Designing a minibinder against a loop and helix surface of 2-C-methyl-D-erythritol 2,4-cyclodiphosphate synthase

A protein surface that mixes charged side chains, loop backbone and small nonpolar patches poses an awkward chemical problem: a binder must cover the nonpolar atoms while compensating any polar group from which it strips water. The site considered here, on 2-C-methyl-D-erythritol 2,4-cyclodiphosphate synthase from Clostridium botulinum, is such a surface. All structures and binding outcomes below were computational predictions, and none was measured experimentally.

Target sequence: MRIGLGYDVHKLVENRPLIIGGVTIPHDKGLLGHSDADVLVHAIMDALLGAAALGDIGKHFPDSDKNFKNISSLLLLSKVKDLINKEGYKIVNIDCTIIAQKPKMLYHIDAMKKNICKCLKLDNNMLNIKATTEEGLGFTGKEEGISANAICLLD

Starting minibinder, 92 residues: MDKEFEKQLKELIFLAGKIKDEEEKEHMLRIAKKALKTGNYKNYGNNPEFFVRAALLAFLYMNEEYKDLIEKVEEAKDNEEAIKIIKEKLKQ

In the starting model, binder I31 and F51 lay against P26 in a target loop, and binder N43 hydrogen-bonded to target N15. Binder Y61 and M62 rested on Y107 in a target helix, while salt bridges reached target E14, D28, K102, K104 and K114. In each round, a script altered the best design so far, and the variant was compared with that design.

Round 1. The substitution A54V, in helix 3 of the binder, was predicted to be beneficial and was carried forward. Alanine had only grazed target V23, T24, P26 and H108, whereas valine packed against T24 and P26. Its added methyl groups probably filled space beside the proline ring. Elsewhere, binder K42 met target N15, and binder N43 gained hydrogen bonds to the backbone of target R16 and D28.

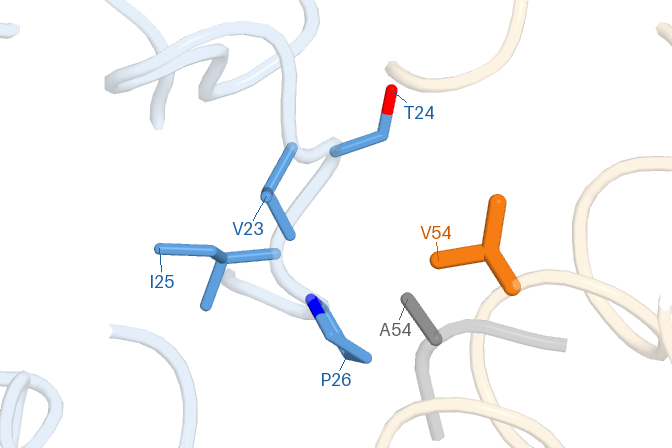
A54V beside target V23, T24, I25 and P26, with the old side chain in gray, the new one in orange and target residues in blue. Each close-up shows one of several predicted models, with close polar atoms joined by dashes; the text counts only contacts that most of the models share.

Round 2. N43L, in a binder loop, scored far below the best design so far. Leucine still touched target N15, but its hydrocarbon side chain could not reproduce the amide's hydrogen bonds to the backbone of target R16 and D28. The binder also shifted, and its D21 came away from target K104 and Y107. A bulky nonpolar group may have been hard to accommodate against this polar loop.

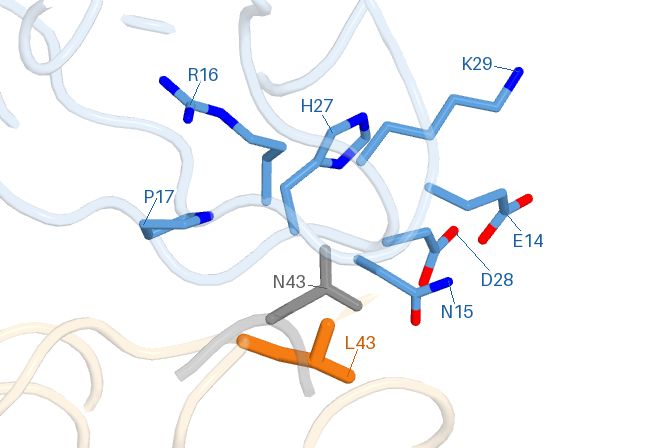
N43L with target E14 to P17 and H27 to K29.

Round 3. With V54I in helix 3, predicted binding was slightly weaker, and valine was retained. Isoleucine lay against the same target residues, T24 and P26, so its extra carbon found no new partner. Binder N43 even gained hydrogen bonds to the backbone of target N15 and H27. The contacts did not explain the small decline, although mild crowding was one possibility.

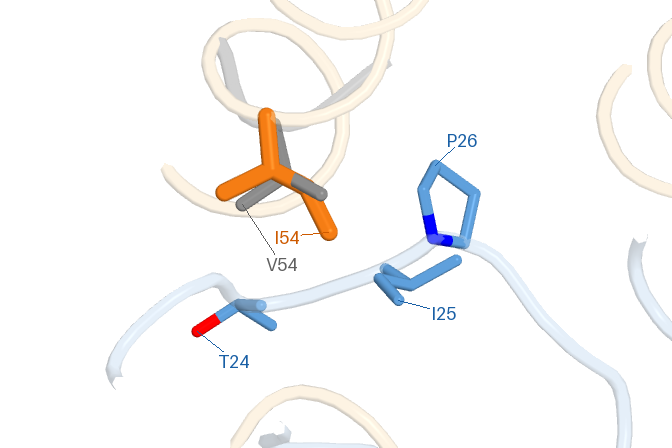
V54I next to target T24, I25 and P26.

Round 4. A58T, also in helix 3, was predicted to be strongly deleterious. Alanine had rested on target P26, and threonine kept that contact while reaching target H108. However, binder D21 lost its hold on target Y107, and binder H27 left target P103. A branched, hydroxyl-bearing side chain may have been too large or too polar for this close approach, disturbing contacts farther away.

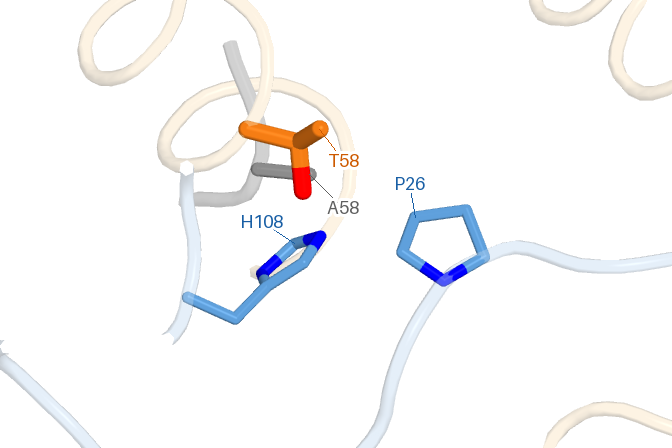
A58T with target P26 and H108.

Round 5. The loop substitution D21Y made the design much less likely to bind, by the model. Aspartate had formed a salt bridge with target K104 and a hydrogen bond to target Y107, on which it also packed. Tyrosine preserved only the packing. Binder E23 and E24 picked up polar contacts with those target residues, but other contacts lapsed, including that of binder M28 with target P26. The cost may have come from fitting in the large ring as much as from removing the charge.

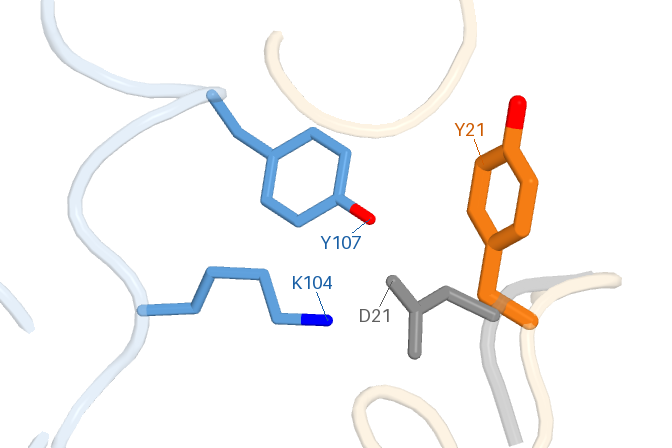
D21Y alongside target K104 and Y107.

Round 6. I31L, in helix 2, scored above the best design so far and took its place. Isoleucine had packed against target P26 and H27, and leucine extended this contact to D28, although binder H27 parted from target P103. Because the two side chains are isomers, shape was the likely cause. Leucine branches one carbon farther from the backbone, which could let it lie along more of the target loop.

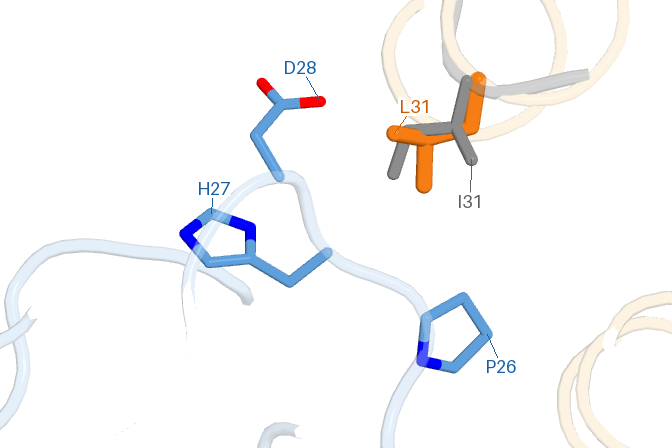
I31L against target P26, H27 and D28.

Round 7. L31V, at the same position, gave much weaker predicted binding, so leucine stayed. The shorter valine touched target P26 and H27 but no longer reached D28. The binder moved on the target, and its D21 lost target K104 and Y107. Taken with the isoleucine result, this suggested that position 31 needed reach as well as hydrophobicity.

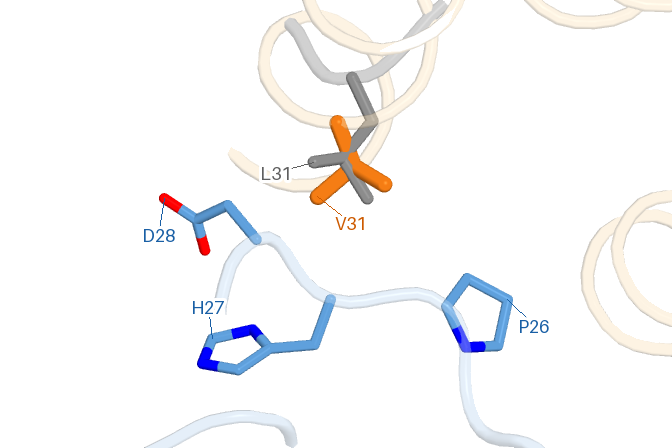
L31V against target P26, H27 and D28.

Round 8. K42N in a binder loop and Y61M in helix 3 were together predicted to be neutral, and neither was kept. Asparagine maintained lysine's packing on target N15 and added a hydrogen bond to it. Methionine, like tyrosine, touched target H108 and A111, but exchanged Y107 for V23. Target K114 switched partners from binder E74 to E71. Both substitutions may have been tolerated, or their effects may have cancelled.

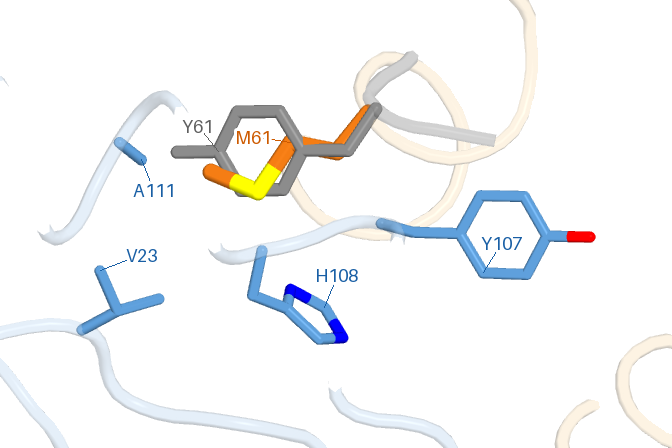
Y61M among target V23, Y107, H108 and A111.

Round 9. M28S, in helix 2, scored below the best design so far. Methionine had reached target P26, whereas serine made no consistent contact with the target. The neighbouring binder H27 also lost its hydrogen bond to the backbone of target P26 and its packing on target H27. A short polar side chain presumably left the nonpolar proline ring less well covered.

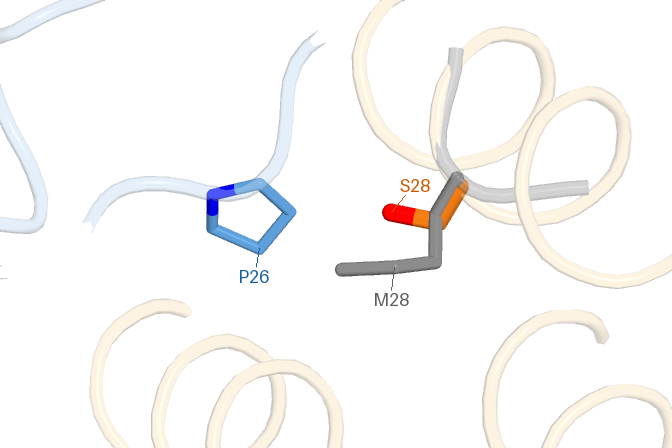
M28S near target P26.

Round 10. Predicted binding was weaker after V54S in helix 3. Serine stayed in touch with target T24 but gave up valine's contact with P26, and binder Y44 lost its hydrogen bond to the backbone of target H27. Of the residues tried at position 54, valine appeared to fit most closely: alanine and serine offered too little nonpolar surface, and isoleucine perhaps a little too much bulk.

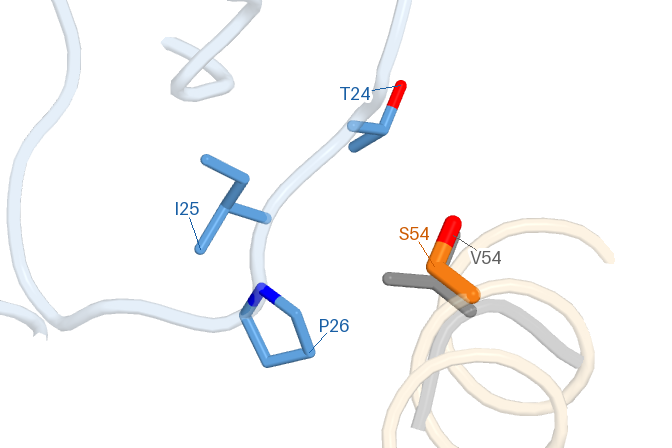
V54S next to target T24, I25 and P26.

Round 11. The loop substitution N43S scored about level with the best design so far and was not adopted. Asparagine had packed on target N15 and R16 and hydrogen-bonded to the backbone of R16 and D28. Serine instead bonded to the backbone of target N15. Since this exchange cost little, the particular bonds made by asparagine seemed dispensable.

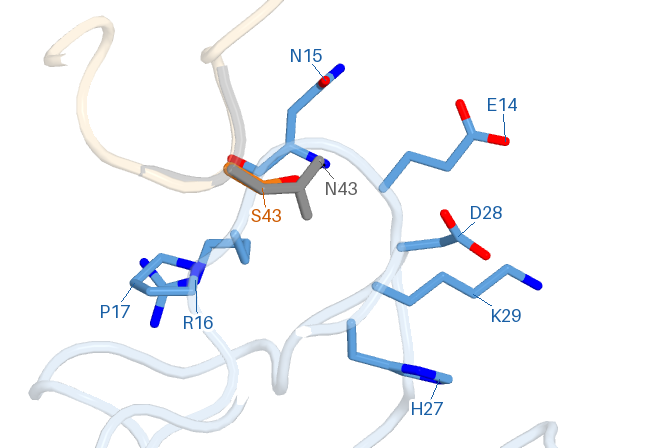
N43S with target E14 to P17 and H27 to K29.

Round 12. N43G left predicted binding essentially unchanged, and asparagine again remained. Glycine, which has no side chain, only brushed target N15, R16 and P17, and the hydrogen bonds from this position disappeared. The large penalty for leucine was therefore unlikely to have come from lost hydrogen bonds alone, and more probably reflected what leucine introduced.

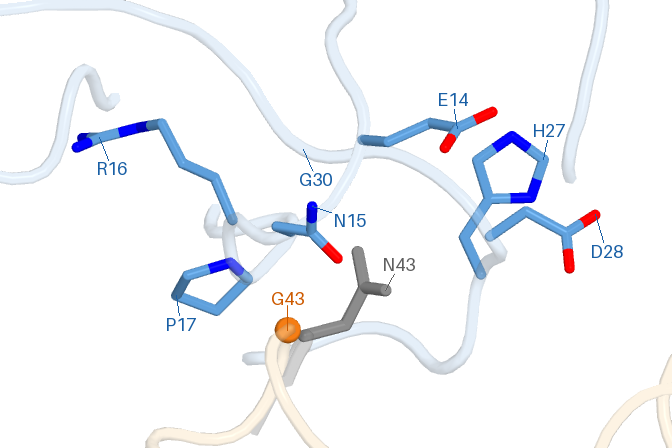
N43G with target E14 to P17, H27, D28 and G30.

Round 13. N43F was predicted to be deleterious. Phenylalanine packed on target N15 and R16 without asparagine's bonds to the backbone, and adjacent binder Y44 lost its hydrogen bond to target H27. The series suggested that position 43 accepted small or polar residues but disfavored large nonpolar ones, which could shield backbone groups from water without bonding to them. Size alone did not explain why leucine had fared worse than phenylalanine.

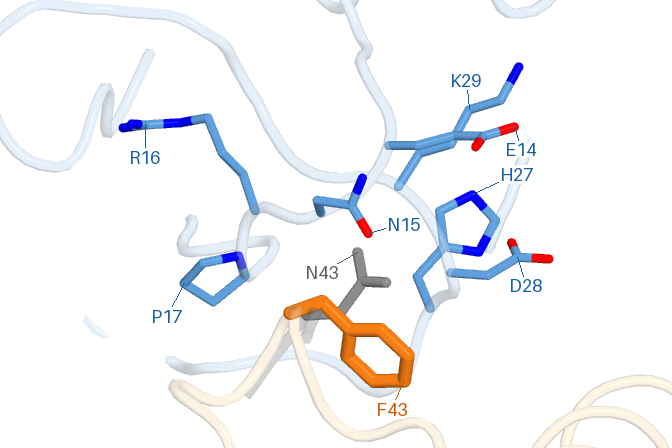
N43F with target E14 to P17 and H27 to K29.

Round 14. By the model, K42T in the same binder loop made the design less likely to bind. Lysine had lain against target N15, whereas threonine packed on target H27 and D28 and hydrogen-bonded to the H27 backbone. Binder N43 lost contacts with target N15, R16 and D28, while binder Y44 moved onto target P17 and I19. The loop seemed to have settled in a different, less favorable position despite its new hydrogen bond.

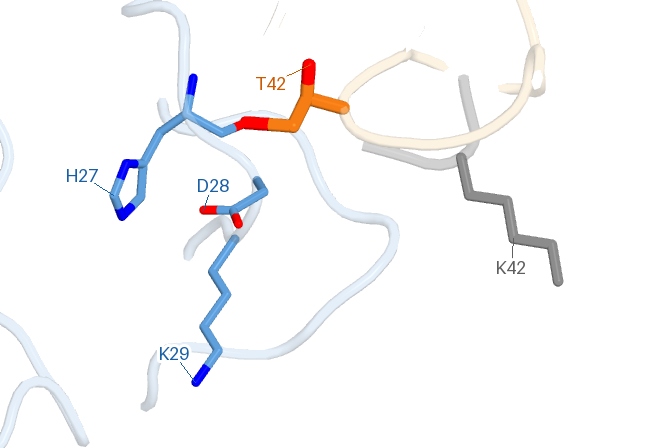
K42T near target H27, D28 and K29, with the old binder superimposed on the new pose.

Round 15. Y61R and M62I, made together in helix 3, gave stronger predicted binding, and both were carried forward. Tyrosine had packed on target Y107, H108 and A111, while arginine concentrated on H108, packing against it and forming a hydrogen bond. Isoleucine preserved methionine's contact with target Y107. Binder E71 gained a salt bridge with target K114, and binder K67 lost one with target D110. Arginine's long stem and hydrogen-bond donors may have suited the histidine, and the less flexible isoleucine may have suited the tyrosine ring. Neither substitution was tested alone, so the gain could be assigned only to the pair.

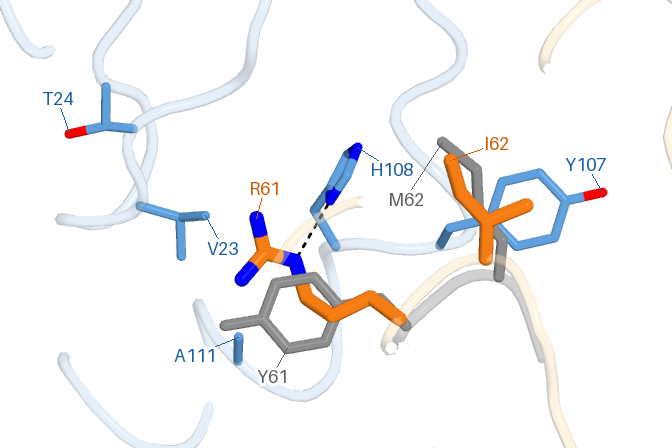
Y61R and M62I among target V23, T24, Y107, H108 and A111.

Round 16. The loop substitution K42Y was predicted to be neutral, and lysine was retained. Tyrosine packed on target N15 as lysine had, which suggested that the positive charge was not essential. The contact with N15 had also survived with asparagine in an earlier neutral pair, but not with threonine, so it may have mattered more than the type of side chain providing it.

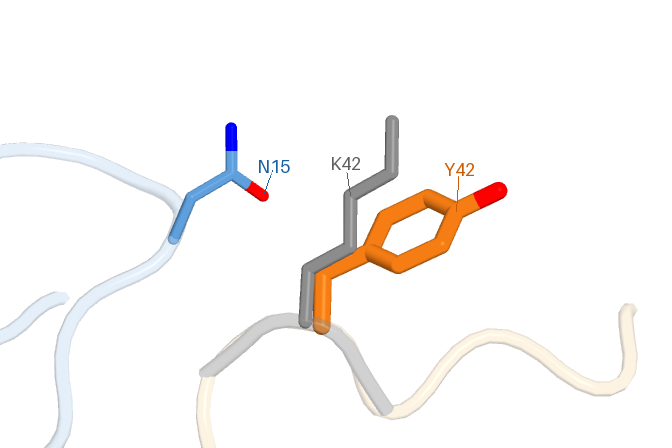
K42Y beside target N15.

Round 17. D21M in a loop, combined with F50L in helix 3, scored about the same as the best design so far, and the pair was set aside. Methionine kept aspartate's packing on target Y107 but lost the hydrogen bond to it and the salt bridge with target K104. Leucine did not sustain phenylalanine's contact with target T24. New contacts from binder H27 to target P26 and P103 may have compensated. In this combination at least, position 21 did not require a charge, consistent with the ring having contributed to the D21Y penalty.

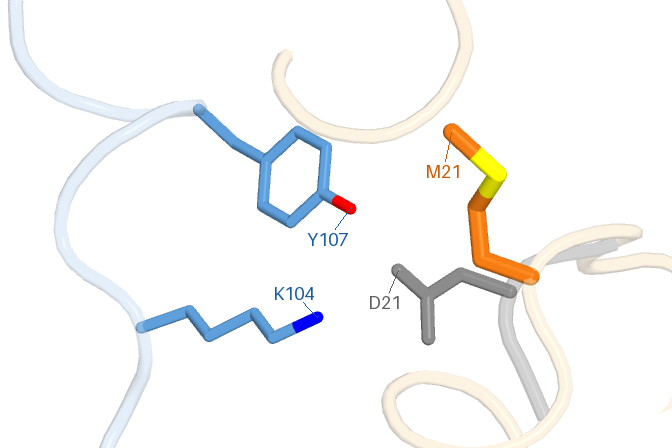
D21M alongside target K104 and Y107.

Round 18. With the loop substitution Y44M, the design was about as likely to bind as before, by the model, and tyrosine stayed. The hydrogen bond from tyrosine to the backbone of target H27 gave way to methionine packing on target T24. Binder R61 also gained a hydrogen bond to the T24 backbone, and binder K67 regained its salt bridge with target D110. The gains and losses apparently balanced.

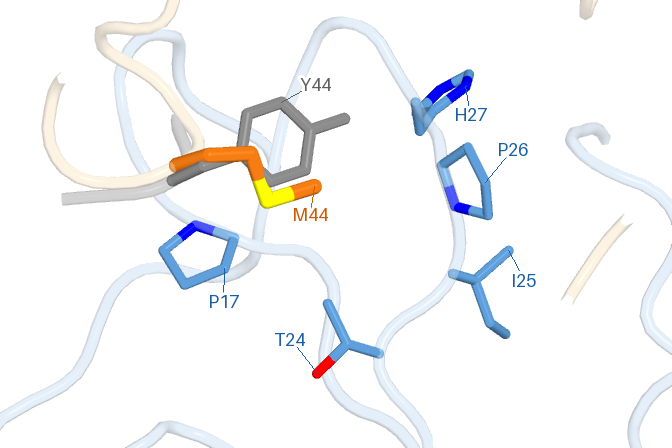
Y44M with target P17 and T24 to H27.

The best design overall was that of round 15, which carried I31L, A54V, Y61R and M62I. It scored far above the starting design, and its interface was predicted with confidence.

Final sequence: MDKEFEKQLKELIFLAGKIKDEEEKEHMLRLAKKALKTGNYKNYGNNPEFFVRVALLAFLRINEEYKDLIEKVEEAKDNEEAIKIIKEKLKQ

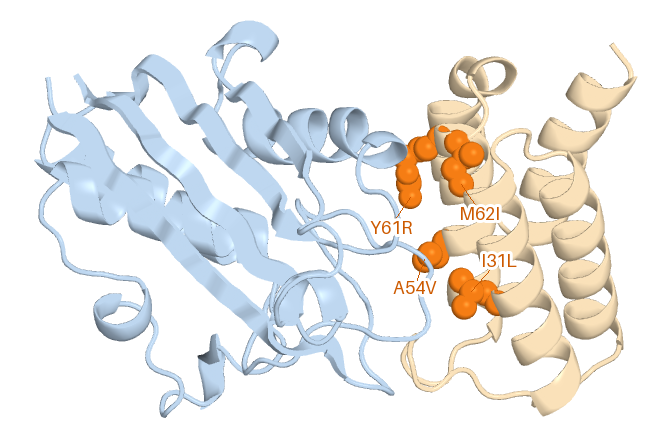
The final complex, with the target in pale blue, the binder in pale orange and side chains that differ from the start as orange spheres.

Taken together, the predictions favored closely fitted nonpolar packing around target P26. On the binder, this meant leucine at position 31, valine at 54, alanine rather than threonine at 58, and methionine rather than serine at 28, although the M28 contact was not evident in the final model. At the target helix, they favored binder R61 and I62 as a pair, engaging H108 and Y107. Salt bridges from binder D21 and E23 to target K104, binder R30 to target D28 and binder E71 to target K114 completed the interface, though none was shown to be necessary.

The binder loops allowed more variety in the predictions, accepting asparagine, serine or glycine at 43, lysine or tyrosine at 42, and tyrosine or methionine at 44. The choices to avoid, by the model, were large nonpolar residues at 43, threonine at 42, tyrosine at 21 and, around the target proline, side chains too short to cover it or too bulky to sit closely against it.